Interviewer: The target is a tail completion protein from an uncultured Caudovirales phage, possibly a single domain of it: MANLVTERNAIATALKAAGRVVFAYPAENITPPALVLVPGSPYLTPQVIGGANNRVNMRFDLTAIVNAADNQAALANLENLMLATFTALPSGCTVGAWSQPTVTQVGNSDMLISQVSIELATTTE

The starting minibinder is: SPADEERDRALLAALARLIRRGNRLLEEIENAPSAAARRRATREWGEWLWEFADNALEMVKHVKDKPVVLRAMEKHDEFYRRFEALMRRFQ

The predicted pose of the binder on its target:
């Protein structure tokens, strides 16, 4: 049985192999390393709407987050998380380019982050 | 069928509630009395965003009035853009 919610949840489940998955936005109170998954914009793009066989494209924003230690370990940790994520994503996902790693404050801690867009086309049946 | 109509009405009622909540949450984020209050409202916004997405997916699957479904998709994107604009203001 496949439906849009099931396909979305399969992405979240697969990503758990790469790291802790968090559905909050913004990513406050997050213990790194973590992956933050949120619906993207545009979230749903119609391909075919009508009858029983609606086809839509779903878009998500995924942020990889590691502790921003003052050394080479932070970048290596981020890169490892990014590669694990790419490996874990289900076949059929279209994966965009990861953003330039940036240090930002999440809660009370500095984090090193990178974001990627993920798209999946599916049907409601 | 009567069952299909009831489901469609429930999804539309849920959409209306989500729109009201979304507007309230954006107001709370904009007018938060403290950074801590803003963070709490923003976390609630994140949870709301997934609830809206869930309802929209069910509407795509079930709701026969396709113009209404398309409007729901557009509304989600509108809320997302409004939230992003607010976050840029409070950088």

Designer: All structures and binding changes here come from computer prediction, with nothing measured at the bench.

Interviewer: What does K61E do, in the binder's second helix?

Designer: Predicted affinity holds steady, so the starting design remains the baseline. The lysine only grazes the target's N3 and T124, while the glutamate rests against N3 and L4 and hydrogen bonds to the L4 backbone. Binder R43 also gains a salt bridge to target E28, but these additions bring no clear benefit.

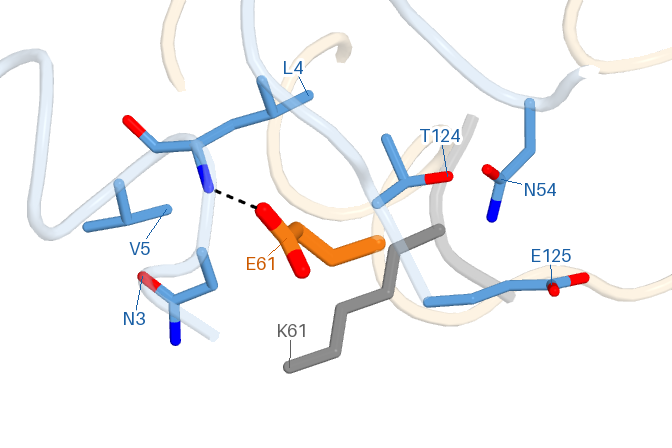
K61E near target N3, L4 and T124, with the old side chain gray, the new one orange and target residues blue. Only one of the repeated predictions is pictured each time, with dashes for its possible hydrogen bonds; the text follows the consensus of the predictions, so the two can differ.

Interviewer: And Y80H, in the third helix?

Designer: No real change in binding is predicted, and the baseline stays. The tyrosine lies against target G40 and S41 and hydrogen bonds to target D61. Histidine keeps S41 and bonds to the P39 backbone instead, apparently an even trade.

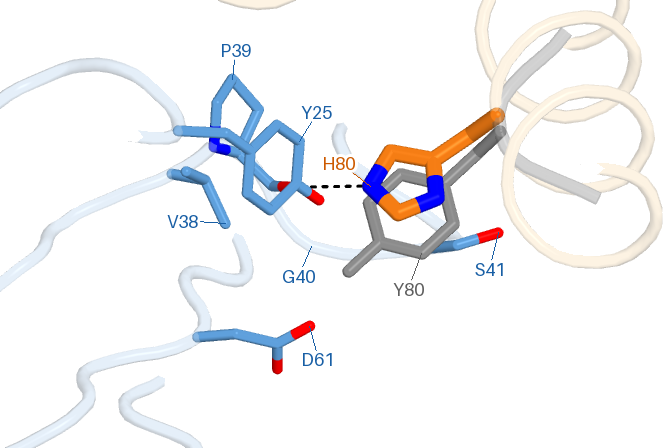
Y80H with target P39, G40, S41 and D61.

Interviewer: What about D54H, E58L, K61E and H76F together?

Designer: They are predicted to strengthen binding, and all four enter the baseline. Binder position 54 exchanges its salt bridge with target R8 for a hydrogen bond and adds contact with V5. F76 keeps the histidine's contact with target Y43 and reaches P39, both rings that suit a nonpolar neighbor. Binder E61 bonds to the backbone of target L4 and V5, while position 58 only brushes V5 before and after. Elsewhere, binder W45 meets target Y25, and binder Y80 bonds to the backbone of target P39. No single swap can take the credit.

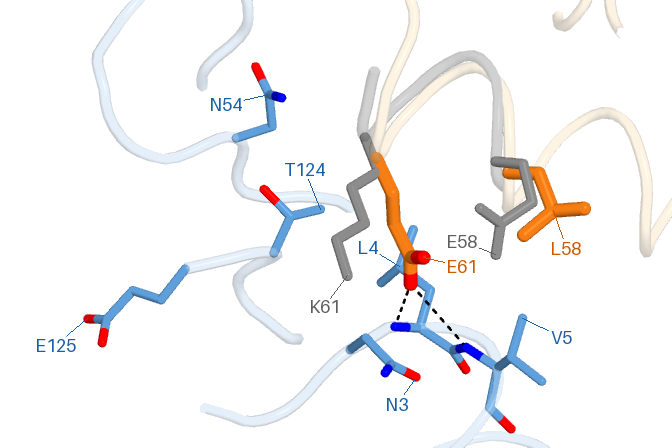
K61E and E58L with target N3, L4, V5 and T124.

Interviewer: How does the variant with T42K, L57R, D77A and Y80F fare?

Designer: Predicted affinity falls sharply, and no reliable bound arrangement emerges. In the baseline, binder L57 nestles among target L4, V5, R8, Y43, L44 and M58, a largely greasy pocket that probably resists a charge. Alanine and phenylalanine also lack the polar groups with which binder D77 and Y80 can hydrogen bond. Binder T42 only skims target Y25. The blame can't be divided among them.

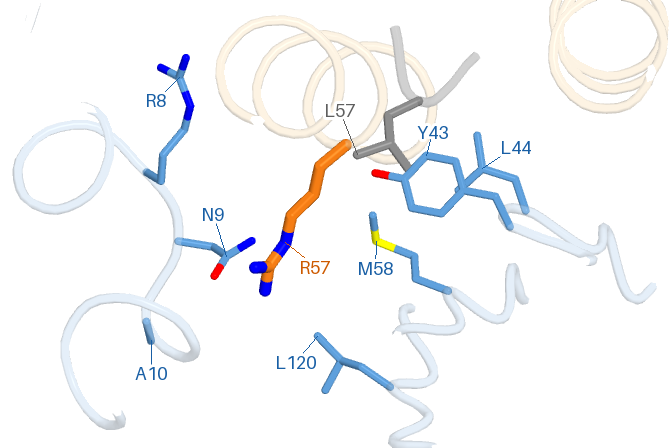
L57R with target R8, Y43, L44 and M58.

Interviewer: Suppose the swaps are L49A, L57M, K66E and D77S.

Designer: That is a large predicted loss, with the binder's placement left uncertain. Alanine shortens binder L49, which covers target Y25 and P39. Methionine keeps position 57 nonpolar but changes its shape. Binder K66, against target I49, reverses charge, and serine may be too short to copy D77's bond to the target Y43 backbone. Any of these could contribute.

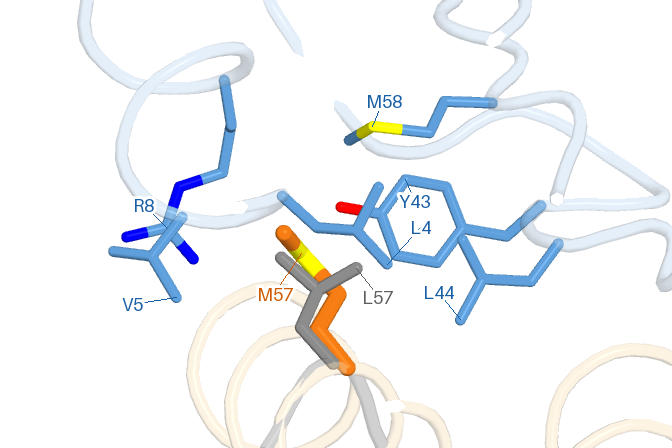
L57M with target L4, V5, R8, Y43, L44 and M58.

Interviewer: What happens with R43E, W50E, A53R and K66S?

Designer: They are predicted to destabilize the complex severely, leaving no trustworthy pose. Binder W50 normally touches target R8, F23, L37, V38, P39 and F60, and hydrogen bonds to the backbone of F23 and L37. Glutamate is a poor substitute for that broad ring. Arginine may crowd the spot where binder A53 meets target P39 and Y43, R43E turns attraction to target E28 into likely repulsion, and K66S shortens the side chain on target I49.

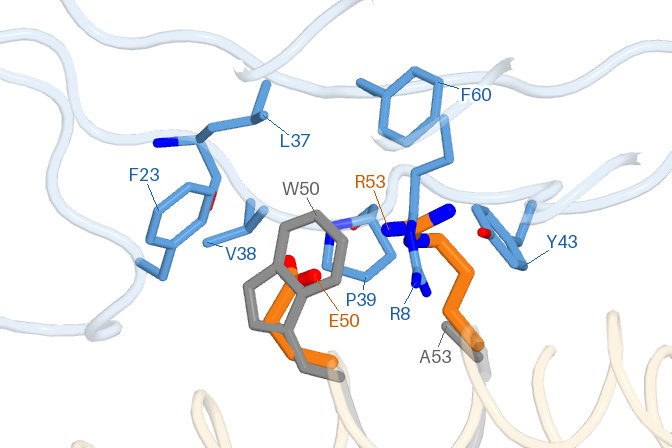
W50E and A53R, laid onto the earlier design's pose, with target R8, F23, L37, P39 and Y43.

Interviewer: And the pair A53V and D77G?

Designer: Predicted affinity decreases steeply, and the binder has no dependable position. Branched valine may not fit where alanine sits against target P39 and Y43. Glycine removes the side chain that meets target P42 and the Y43 backbone, and it tends to loosen helices. Either swap could be responsible.

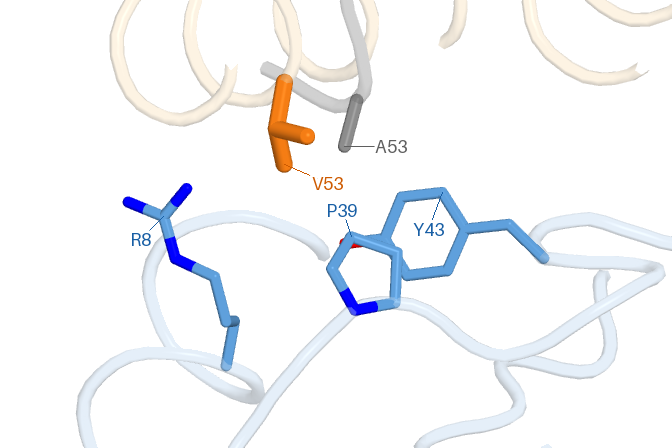
A53V with target R8, P39 and Y43.

Interviewer: What does E61Y do alone?

Designer: It is predicted to weaken binding. Tyrosine still touches target N3 and T124, but loses the glutamate's contact with L4 and its bonds to the L4 and V5 backbone. Binder Y80 also loses its bond to target P39. A carboxylate plausibly suits the exposed backbone at the start of this target helix better than a bulky ring does, though K61E alone makes little difference in the starting design.

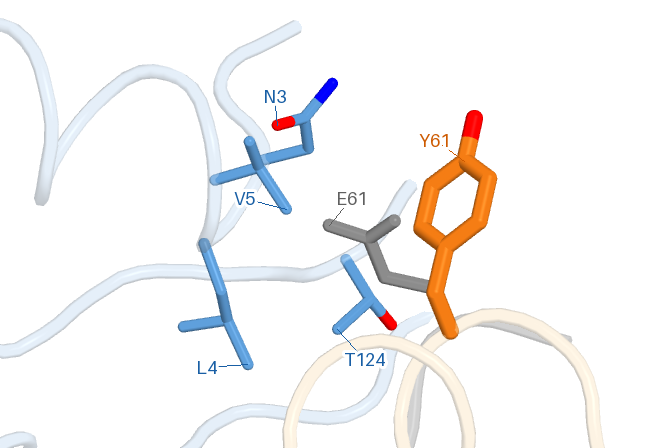
E61Y with target N3, L4, V5 and T124.

Interviewer: How about W50L with L70Y?

Designer: The pair gives a predicted loss. Of the tryptophan's partners, leucine keeps only target P39, and it has no ring NH for hydrogen bonding. Binder W45 also slips off target Y25, and binder L49 off P39. Position 70 touches target P46 with either side chain, so W50L is the likelier cause, though it isn't isolated.

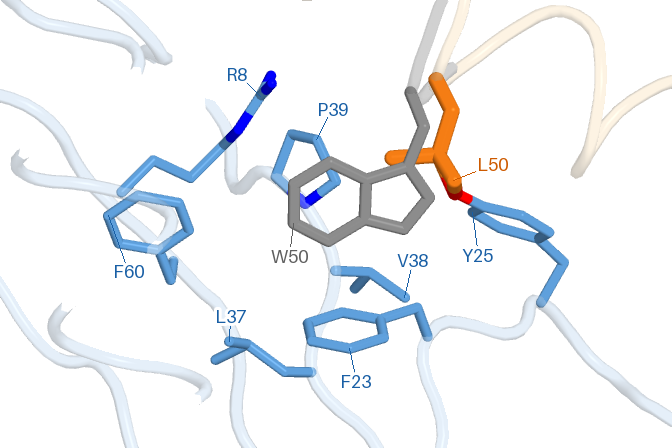
W50L with target R8, F23, L37, V38, P39 and F60.

Interviewer: What comes of R43K?

Designer: Predicted affinity is essentially unchanged, and the baseline keeps arginine. The salt bridge to target E28 disappears, and lysine finds no lasting partner. That suggests this particular bridge adds little.

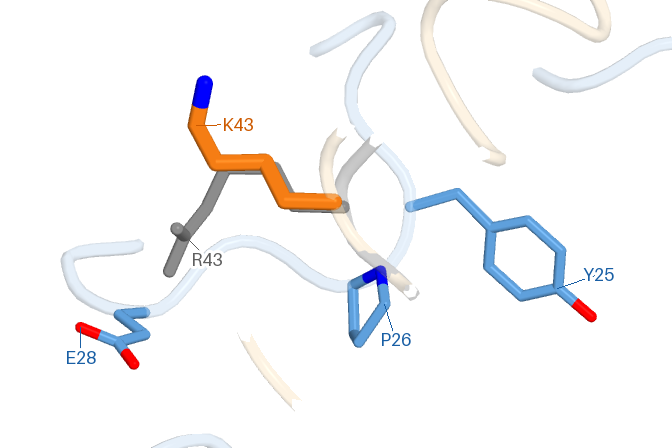
R43K with target Y25, P26 and E28.

Interviewer: Take H54E, E61K, K66E and F76I.

Designer: Binding is predicted to weaken greatly, with no convincing docked structure. These replace binder H54 on target V5 and R8, E61 at the target's helix start, K66 on target I49, and F76 on target P39 and Y43. The starting design has a well-defined interface with an acid at 54 and lysine at 61, so I suspect the other swaps or the combination.

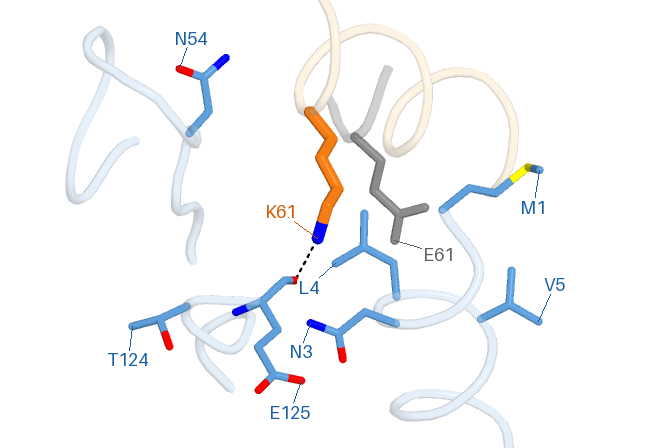
E61K with target N3, L4, V5 and T124.

Interviewer: What about R39A, R43Y, W50Y and F83L?

Designer: Here predicted affinity falls a long way, and the pose is unresolved. Both binder arginines that pair with target E28 are gone, and leucine replaces the F83 ring against target Y25. Tyrosine keeps position 50 aromatic, but probably can't reproduce tryptophan's shape and hydrogen bonding. Their separate effects are unknown.

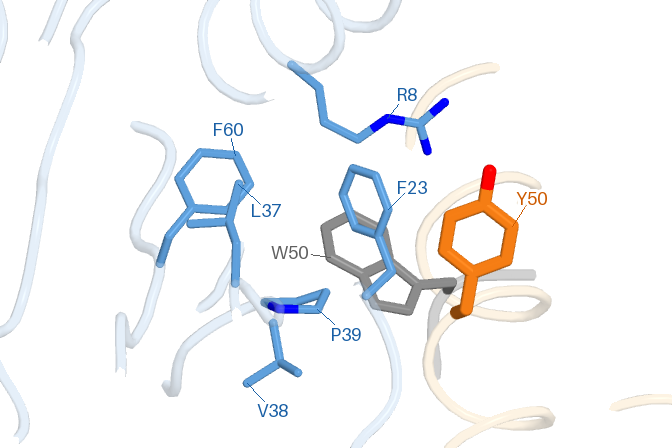
W50Y with target R8, F23, L37, V38, P39 and F60.

Interviewer: And L57F by itself?

Designer: That one swap is predicted to destabilize the complex badly, and no credible pose remains. Phenylalanine is nonpolar like leucine, but larger and more rigid. I infer that the pocket around target L4, Y43, L44 and M58 selects for shape as well as greasiness, which also fits the losses in the variants carrying arginine or methionine there.

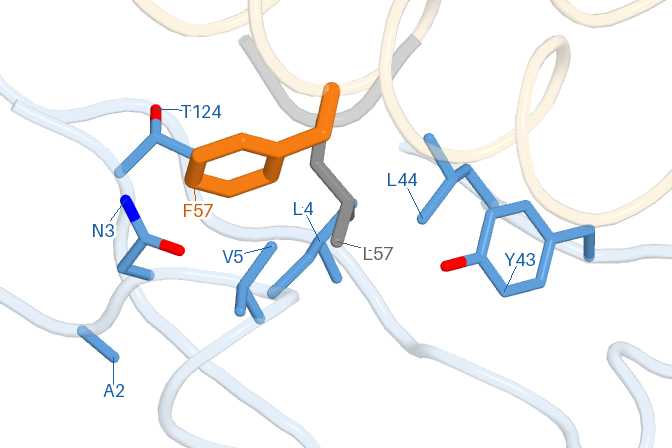
L57F with target L4, V5, Y43 and L44.

Interviewer: How do W50F and E61F fare together?

Designer: A heavy predicted loss follows, and the binding mode becomes uncertain. Phenylalanine's side chain can't hydrogen bond, whether to the backbone of target F23 and L37 from position 50, or to that of L4 and V5 from position 61. The result agrees with the W50L and E61Y variants without separating the two swaps.

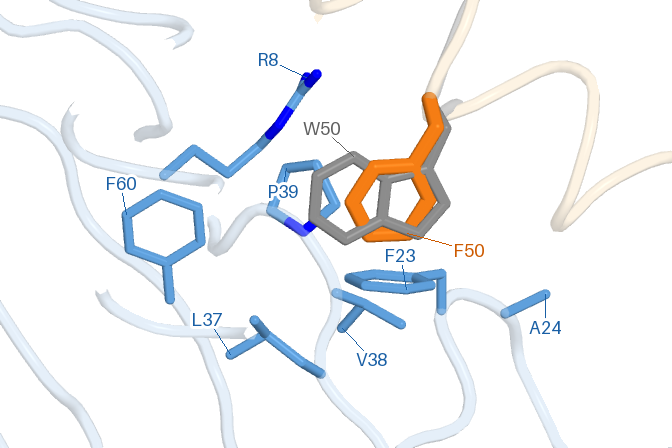
W50F with target R8, F23, L37, V38, P39 and F60.

Interviewer: Consider R39E, L49Y, V60I and D77F.

Designer: Predicted affinity decreases drastically, with no settled placement on the target. R39E puts an acid where arginine pairs with target E28. The others add bulk at existing contacts: binder L49 on target Y25 and P39, V60 on target L4, and D77 on target P42 and the Y43 backbone. Repulsion, crowding and lost hydrogen bonding are all plausible.

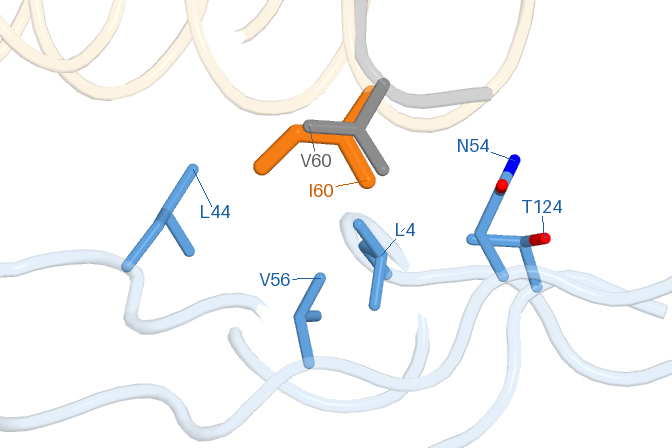
V60I, laid onto the earlier design's pose, with target L4, N54 and T124.

Interviewer: What happens with H62Y and Y80H?

Designer: They are predicted to stabilize the complex, and both join the baseline. Binder H62 has no stable partner, whereas tyrosine reaches target A2. H80 keeps target S41 but gives up G40 and the bonds to P39 and D61. Binder E61 gains a bond to the target E125 backbone and loses packing with L4, while binder W45 and W50 lose target Y25 and R8, respectively. The earlier neutral Y80H points toward H62Y, but that comparison uses a different baseline.

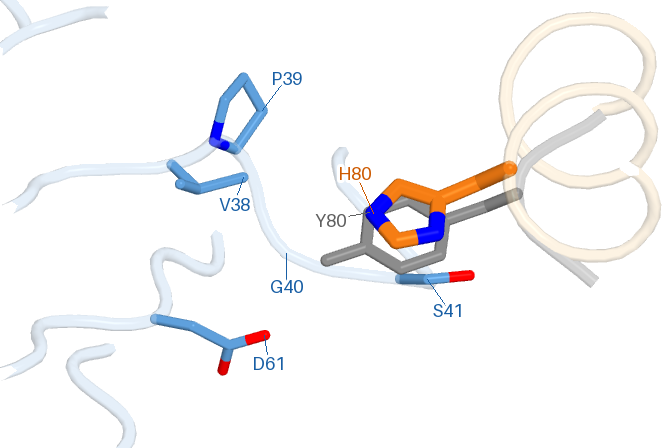
Y80H with target P39, G40, S41 and D61.

Interviewer: And K75M, in the third helix?

Designer: Predicted affinity rises, so it is carried forward. Neither lysine nor methionine holds a contact with the target, so direct packing can't explain the gain. Elsewhere, binder W45 regains target Y25, W50 regains R8, and H80 bonds to the P39 backbone. The swap may subtly change how the helices sit.

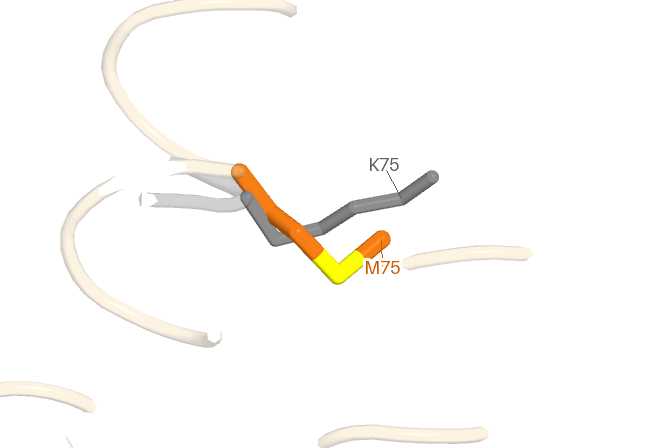
K75M, with no target residue near enough to be drawn.

Interviewer: Which design is best overall?

Designer: The one carrying D54H, E58L, K61E, H62Y, K75M, H76F and Y80H, a large predicted gain over the start, with a confidently modelled interface: SPADEERDRALLAALARLIRRGNRLLEEIENAPSAAARRRATREWGEWLWEFAHNALLMVEYVKDKPVVLRAMEMFDEFHRRFEALMRRFQ

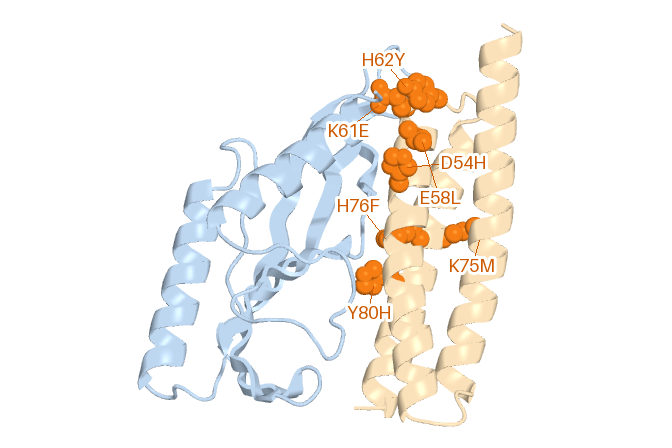
The final complex, with the target pale blue, the binder pale orange and side chains that differ from the start as orange spheres.

Interviewer: So what does this target want from a binder?

Designer: The predictions favor leucine at binder position 57, in the pocket around target L4, Y43, L44 and M58, and tryptophan at 50, combining broad packing with bonds to the backbone of target F23 and L37. Every variant replacing either is predicted to bind more weakly, though only L57F is isolated. They also favor glutamate over an aromatic at 61, facing the backbone at the start of the target's first helix.

On evidence from combined swaps, the predictions favor keeping small A53 and hydrogen-bonding D77 beside target Y43, L49 on target Y25 and P39, and K66 on target I49. The predicted gains come with binder H54 by target R8, F76 on target P39 and Y43, Y62 on target A2, and M75 away from the interface. Position 80 accepts tyrosine or histidine, and 43 arginine or lysine. They argue against extra bulk or charge at 53 and 57, smaller side chains at 50, and removing the carboxylate at 77.